# Nanobody variants against a Mycoplasmopsis Impact N-terminal domain-containing protein

The target is the Impact N-terminal domain-containing protein from Mycoplasmopsis.

Target sequence: MFITKELIVKKSRFVSHLIDLSHMKIENVNAEVKSIINNFKIKNKKASHVVYGFIYNKNNTEIIGFSDDKEPKNTAGKPIYELLKLKNKNNLLIVIVRFYGGIKLGSGGLIKAYRQSANLLFSE

Starting nanobody, numbered sequentially rather than by an antibody scheme: QLQLVESGGGLVQAGGSLRLSCTASGSASDMGWFRQGPGKEREFVAVIIISSGNTYYVDSVKGRFTISRDNAKNTLYLQMNSLKSEDTAVYYCAASTLRGSSRPYWGKGTRVTVSS

Here is the predicted structure of the unmutated complex.
Amino acid sequence: MFITKELIVKKSRFVSHLIDLSHMKIENVNAEVKSIINNFKIKNKKASHVVYGFIYNKNNTEIIGFSDDKEPKNTAGKPIYELLKLKNKNNLLIVIVRFYGGIKLGSGGLIKAYRQSANLLFSE
Amino acid sequence: QLQLVESGGGLVQAGGSLRLSCTASGSASDMGWFRQGPGKEREFVAVIIISSGNTYYVDSVKGRFTISRDNAKNTLYLQMNSLKSEDTAVYYCAASTLRGSSRPYWGKGTRVTVSS
């Protein structure tokens, strides 16, 4: 399943993407995610940050990863990964592209915004 | 309400080609193709992530099918080459939007029949 949602907080635009890894032939999930993120950066050159979090299961082995992409440590990638764990999700990558709007959110505001942006991907 | 209209289905001999089209009535954030063969569950075929340009395919169609999009026409394409009888299905366009429910919108489907 591939879904994209948008959240605006204090003029910053957060565009979240849900990418279902279960349909892909993946030999090395970290390399595949790196390739995906690079393509997001190429297509979104005006973005301030391209952050992510994922959970991947293969042969009863769990591999996880996340990245803040120059946001303050653990304010973006970790909240995204924690949401996936909270919702008991597997074989999903969430990518969030942020376009800075000119108003700072602070670390607490960033954690909240990234979690909220990721949560839109599961809205009914 | 996003509306999706597929076209391009038909009868074709094995080894032949078809090009499916799907026109969206408004903005979509992501678009893709699914199919349902006789007596089977609907399955993923291909998707393009508009904001990254990444494309993904189910293994059984890799190298034979190509997904693409014409942004100016708001139209999604599926070029199907080297068709096989197991490709016989109703093909559905699916799309999501930036706002509202995360549930995808679906077209009515277009039938593809591959004769041997």

Every structure and binding outcome here comes from a computed prediction of the interface, not a measurement.

## Ile49Met/Leu98Lys

In the starting binder, Ile49 in the CDR2 loop rests against target Phe2 and Ile19. Leu98 in CDR3 lies along target strand residues Thr4, Lys5 and Glu6, sharing a backbone hydrogen bond with Glu6. The pair of edits is predicted to destabilize the complex greatly.

No reliable binding arrangement emerges, and the start remains the current lead. Either the flexible methionine or the charged lysine may disturb nonpolar packing.

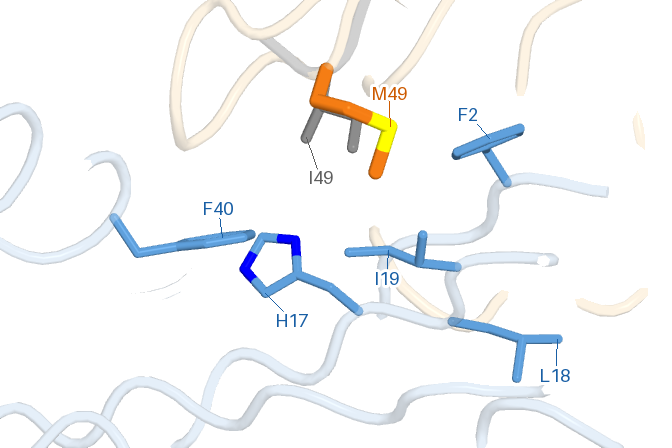
Ile49Met is overlaid on the earlier pose, with the old side chain gray, the new one orange, and target residues including Phe2, Ile19 and Phe40 blue. These views use one predicted model apiece and draw its polar contacts as dashes; a bond that most other predictions lack is treated as absent in the text.

## Gly100Pro

Binder Gly100, in CDR3, hydrogen-bonds through its backbone to target Lys5 and Ser123. The predicted effect of Gly100Pro on binding is strongly negative.

The design cannot be placed on the target with confidence. Proline lacks an amide hydrogen and restricts the backbone, so it probably disrupts a loop shape that glycine allows.

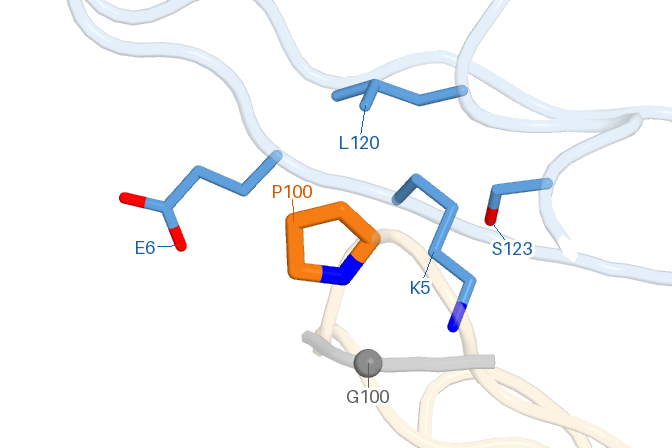
Gly100Pro is overlaid on the earlier pose near target Lys5 and Ser123.

## Leu98Asp

This edit puts a carboxylate where binder Leu98 meets target Thr4, Lys5 and Glu6. In the mutant, modelled target binding is sharply diminished.

The binding geometry becomes uncertain. Aspartate offers the strand little nonpolar surface and may also be repelled by target Glu6.

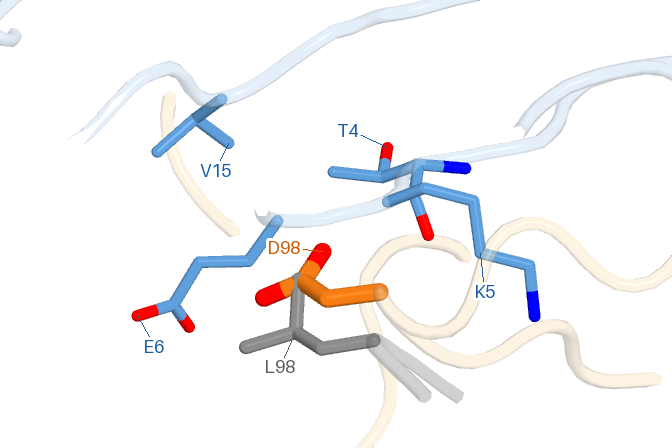
Leu98Asp is overlaid on the earlier pose beside target Thr4, Lys5 and Glu6.

## Leu98Thr/Arg99Asp

Binder Leu98 covers the target strand from Thr4 to Glu6, while the backbone of its neighbor Arg99 bonds to target Lys5. The computed outcome of replacing both is a much less stable complex.

No dependable interface is obtained. Reduced packing and a new negative charge near target Glu6 are both plausible causes, which this design cannot separate.

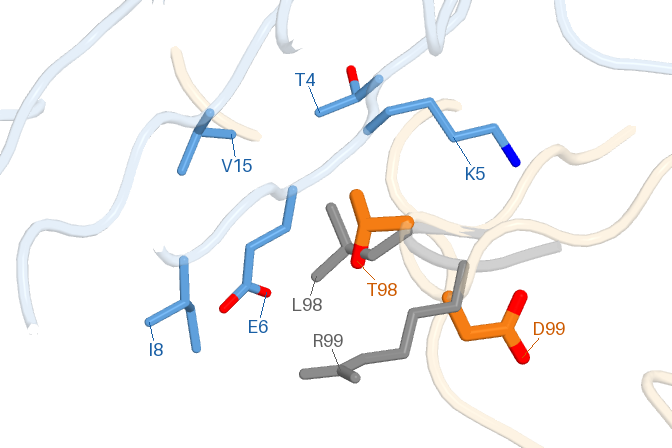
Leu98Thr/Arg99Asp is overlaid on the earlier pose near target Thr4, Lys5, Glu6 and Ile8.

## Ser102Val

Binder Ser102, in CDR3, touches target Ile3 and bonds to the backbone of target Ser123 through both its hydroxyl and its own backbone. The edit is expected to have a large negative effect on binding.

The nanobody's placement is no longer reliable. Valine removes the hydroxyl and adds branched bulk, which suggests that this site near the target's C-terminus needs a small polar residue.

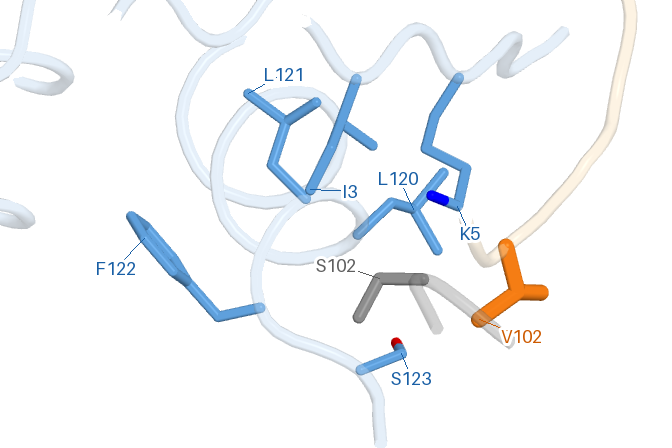
Ser102Val is shown with target Ile3, Leu121, Phe122 and Ser123.

## Ser52Ala

Binder Ser52, in CDR2, sits against Phe40 on a target helix. In the Ser52Ala mutant, predicted target binding is enhanced, and this design becomes the current lead.

Ala52 contacts target Asn39 as well as Phe40. Binder Ile49 also reaches Phe40, and Asp30 reaches target Phe2, while binder Tyr56 trades its Phe2 contact for a hydrogen bond to target Glu32. A methyl group probably suits the aromatic surface better than a hydroxyl with no partner on the target.

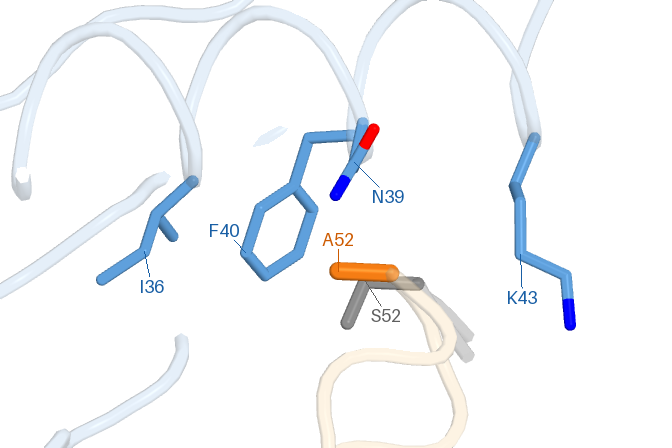
Ser52Ala is shown with target Ile36, Asn39, Phe40 and Lys43.

## Tyr56His/Arg99Tyr

In the current lead, Tyr56, just after CDR2, touches target Met24 and Ile36 and bonds to Glu32. Binder Arg99 forms a salt bridge with target Glu6 and a backbone bond to Lys5. Together the edits are predicted to destabilize the complex severely.

The new contacts cannot be assigned reliably. Tyrosine cannot keep the salt bridge, and histidine offers less packing surface, so either edit could be responsible.

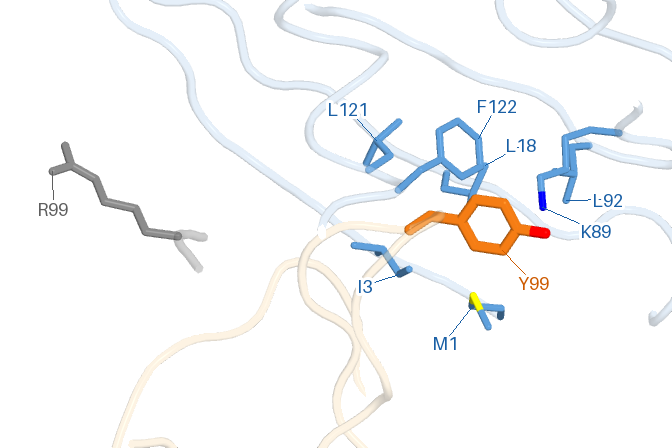
Arg99Tyr is overlaid on the earlier pose, with target Met1, Ile3, Leu121 and Phe122 among the residues drawn.

## Leu98His

Leu98 of the current lead lies against target Thr4 and Lys5 and pairs with the Glu6 backbone. The computed effect of Leu98His on binding is negative.

His98 retains only the Thr4 contact. Binder Thr97 and Arg99 lose their backbone bonds to target Lys5, and binder Asp30 loses its bond to the Thr4 backbone. The flat, polar ring appears to fit poorly and loosen the surrounding network.

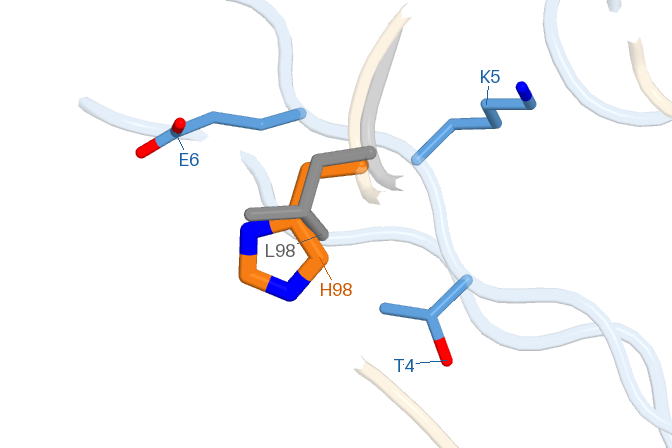
Leu98His is shown with target Thr4, Lys5 and Glu6.

## Asp30Asn/Asn54Ser

Binder Asp30, in CDR1, touches target Phe2 and bonds to the side chain and backbone of Thr4. Asn54, in CDR2, contacts and hydrogen-bonds to target Asn39. The double mutant shows enhanced predicted binding and becomes the current lead, retaining Ala52.

Asn30 keeps the bond to the Thr4 side chain, while Ser54 only grazes Asn39. Binder Ser51 gains a hydrogen bond to target His17, but Ile49 and Ser51 lose contact with target Phe40, and Ala52 with Asn39. These mixed changes do not readily explain the gain.

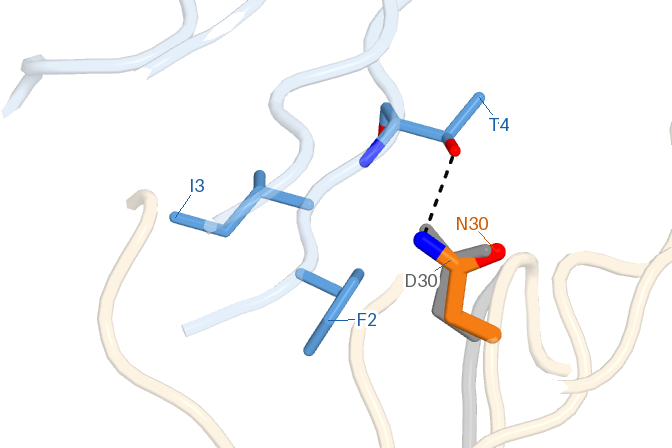
Asp30Asn is shown with target Phe2, Ile3 and Thr4.

## Val47Met/Ser51Phe

Binder Val47, just before CDR2, meets target Phe2, and Ser51 bonds to target His17. Enlarging both leaves the modelled stability of the complex about unchanged, so neither edit is kept.

Met47 still touches Phe2. Phe51 gives up the His17 bond but contacts target Val15, His17, Asn44 and Phe99, with a backbone bond to Asn44. Binder Ile49 regains target Phe40, while Ser29 loses its bond to the target Thr4 backbone. Added packing may simply offset the lost hydrogen bonds.

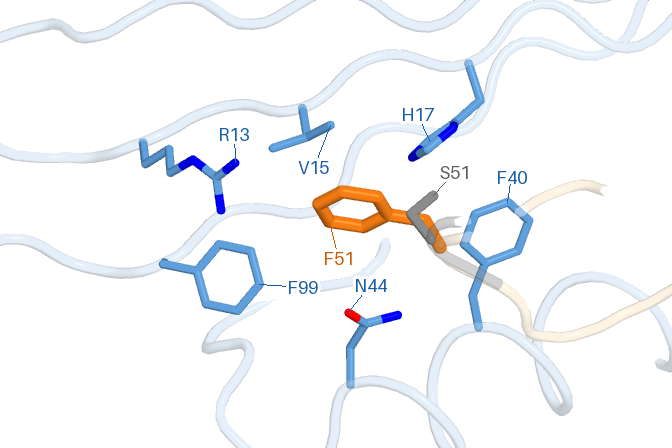
Ser51Phe is shown with target Val15, His17, Asn44 and Phe99.

## Ser51Tyr/Gly100His

Binder Ser51 bonds to target His17, and the Gly100 backbone to target Lys5 and Ser123. The predicted effect of these edits on binding is strongly negative.

No trustworthy arrangement results. Position 51 accepts a ring in the preceding design, whereas position 100 rejects proline, so losing the glycine is the likelier cause, although it is not isolated here.

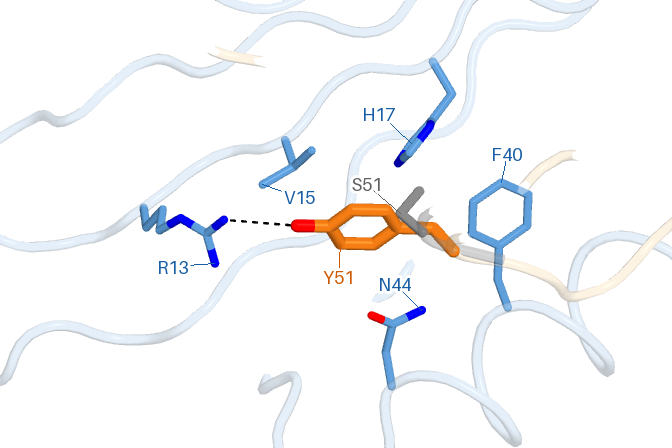
Ser51Tyr is shown with target Val15, His17, Phe40 and Asn44.

## Gly53Asp/Ser96Val

Binder Gly53, in CDR2, makes only marginal contact with target Lys43, as does Ser96, in CDR3, with target Phe2, Ile3 and Thr4. Computed target binding is enhanced in this mutant, and both edits join the current lead.

Asp53 forms a salt bridge with Lys43, Val96 nestles against target Met1 and Ile3, and binder Asn30 gains contact with Ile3. Each edit gives an underused position chemistry that matches its neighbors, so either or both may contribute.

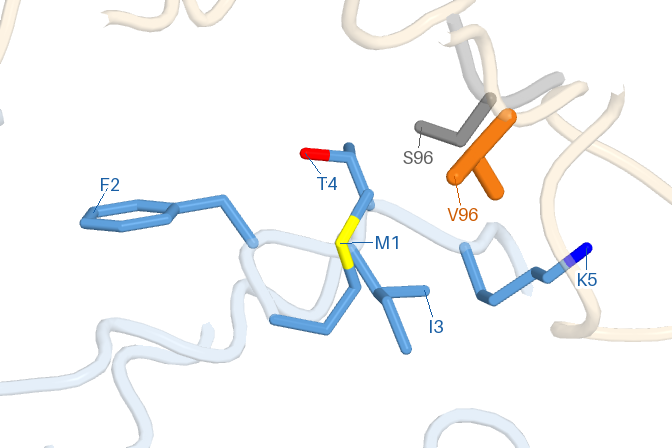
Ser96Val is shown with target Met1, Phe2, Ile3 and Thr4.

## Ser29Asp/Ser102Phe

Binder Ser29, in CDR1, touches target Thr4 and bonds to its backbone. Ser102 contacts target Ile3 and now bonds to the backbones of Leu121 and Ser123. Replacing both serines is predicted to destabilize the complex greatly.

The bound geometry is unresolved. Phenylalanine probably shares valine's drawbacks at position 102, and aspartate cannot donate a hydrogen bond as serine can.

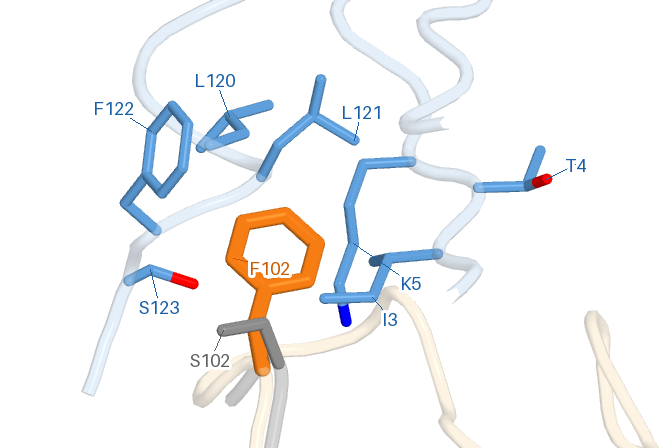
Ser102Phe is overlaid on the earlier pose near target Ile3, Leu121 and Ser123.

## Asn30Leu/Thr97Glu

Binder Asn30 touches target Phe2 and Ile3 and bonds to Thr4 and the Phe2 backbone. In CDR3, the Thr97 backbone bonds to target Lys5. The expected effect of the pair on binding is large and negative.

No credible interface emerges. Leucine cannot reproduce the amide's hydrogen bonds, which may explain the loss, though glutamate could also disturb CDR3.

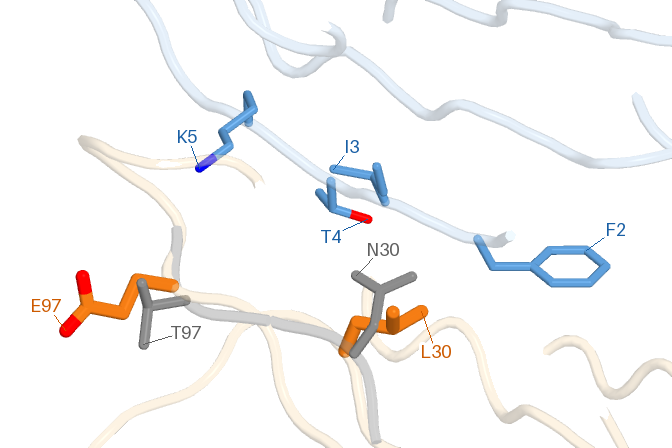
Asn30Leu/Thr97Glu is shown with target Phe2, Ile3, Thr4 and Lys5.

## Val47Tyr/Ser102Trp

Binder Val47 contacts target Phe2, while Ser102 touches target Ile3 and bonds to Leu121 and Ser123. In the double mutant, predicted target binding is greatly diminished.

The nanobody has no well-defined position. Tryptophan removes the serine hydroxyl, and either ring may crowd its site.

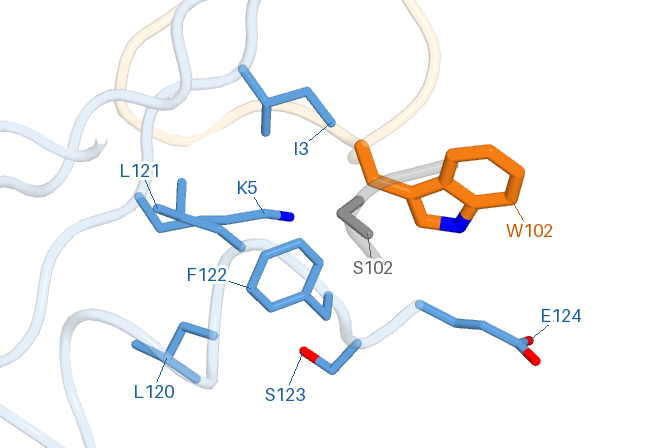
Ser102Trp is shown with target Ile3, Leu121, Phe122 and Ser123.

## Asn30Ala/Ser102Pro

Binder Asn30 hydrogen-bonds to target Phe2 and Thr4, and Ser102 to target Leu121 and Ser123. The computed outcome of these edits is a severely destabilized complex.

The structure is too uncertain to show new contacts. Neither new side chain can hydrogen-bond, and proline also lacks a backbone donor, so attachment to both ends of the target chain probably suffers.

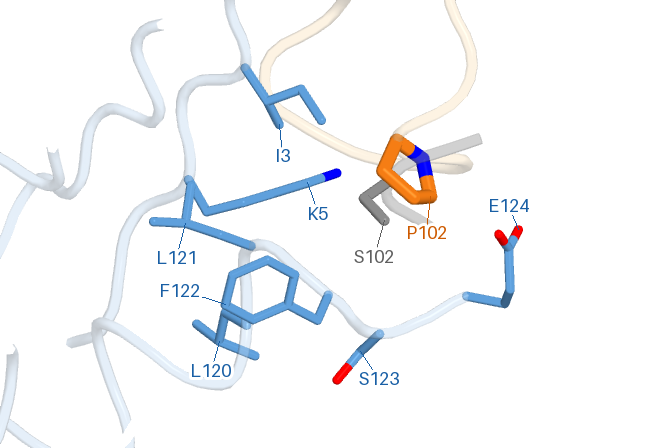
Ser102Pro is shown with target Ile3, Lys5, Leu121 and Ser123.

## Leu98Thr

Leu98 of the current lead rests on target Thr4, Lys5 and Glu6. The modelled effect of Leu98Thr alone on binding is strongly negative.

Thr98 scarcely reaches those residues, and binder Gly100 loses its backbone bond to target Ser123. As with the other polar replacements here, the likely deficit is leucine's nonpolar fit against the strand.

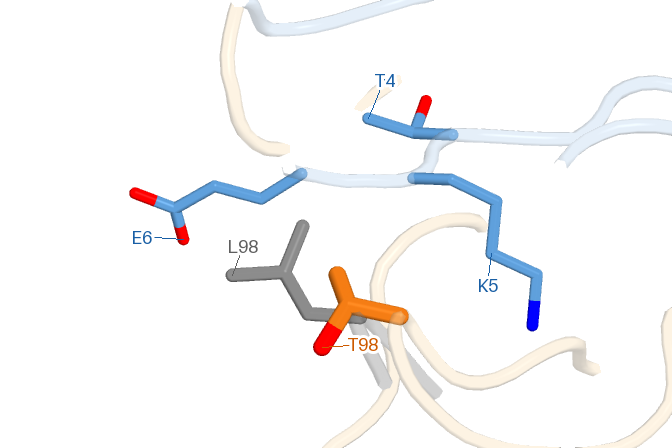
Leu98Thr is shown with target Thr4, Lys5 and Glu6.

## Arg99Lys/Ser102Met

Binder Arg99 bonds to target Lys5 and pairs its charge with Glu6, while Ser102 engages target Ile3, Leu121 and Ser123. The mutant's predicted target binding is sharply diminished.

Lys99 loses the salt bridge and merely brushes Lys5. Met102 contacts target Met1, Ile3 and Phe122 and keeps the backbone pairing with Ser123, but the hydroxyl bonds disappear. Binder Phe34, Asp59 and Val96 lose contact with target Met1, Lys25 and Ile3, respectively. Conserved charge and added packing apparently cannot replace the original polar geometry.

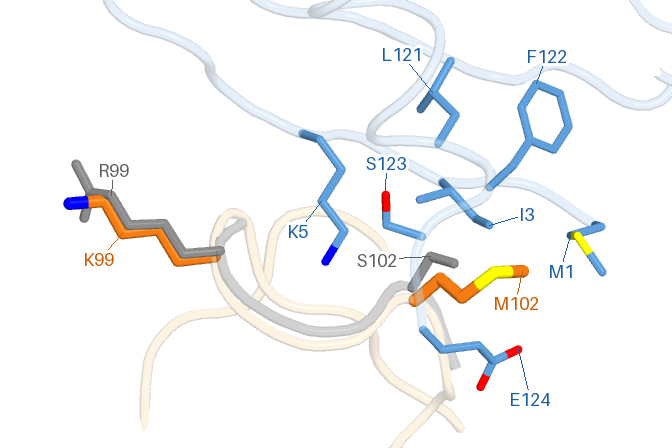
Arg99Lys/Ser102Met is shown with target Met1, Ile3, Lys5, Phe122 and Ser123.

## The Asp30Asn/Ser52Ala/Gly53Asp/Asn54Ser/Ser96Val design

The best design overall carries these five edits. Its modelled interface is confident, and it is predicted to bind far better than the start.

Final sequence: QLQLVESGGGLVQAGGSLRLSCTASGSASNMGWFRQGPGKEREFVAVIIISADSTYYVDSVKGRFTISRDNAKNTLYLQMNSLKSEDTAVYYCAAVTLRGSSRPYWGKGTRVTVSS

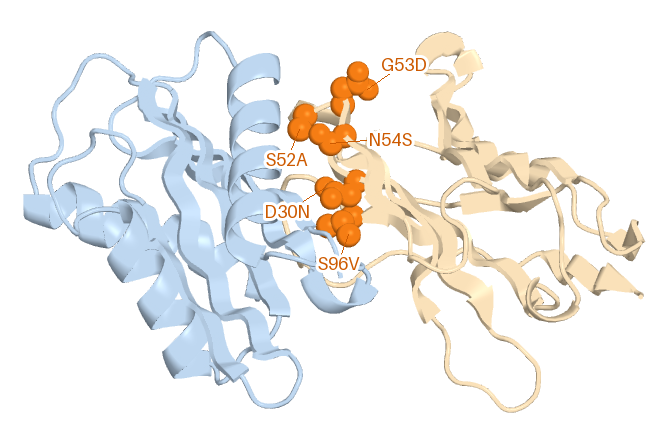
The whole final complex is shown with the target pale blue, the binder pale orange, and side chains that differ from the start as orange spheres.

## What the predictions favor

The predictions favor a binder whose CDR3 holds the target's N-terminal strand and C-terminal tail at once. The backbones of binder residues 97 and 99 to 101 bond to target Lys5, while Arg99 and Arg103 pair with target Glu6 and Glu124. Single edits support nonpolar leucine at 98, flexible glycine at 100 and small, hydrogen-bonding serine at 102.

Around this core, binder Phe34, Phe44, Val47, Tyr56, Val96 and Pro104 give nonpolar cover to target Met1, Phe2 and Ile3, and binder Ser29 and Asn30 supply hydrogen bonds to target Thr4. Facing the target helix, the favored CDR2 has alanine at 52 against Phe40, an acid at 53 opposite Lys43, and serine at 54 beside Asn39. Of the retained edits, only Ser52Ala is tested alone.

The predictions disfavor polar or charged residues at binder position 98, proline at 100, and larger side chains lacking the hydroxyl at 102. Paired edits also caution, less directly, against replacing Arg99 or making position 30 nonpolar. Predicted gains come from modest changes that match local chemistry while leaving binder residues 97 to 103 intact.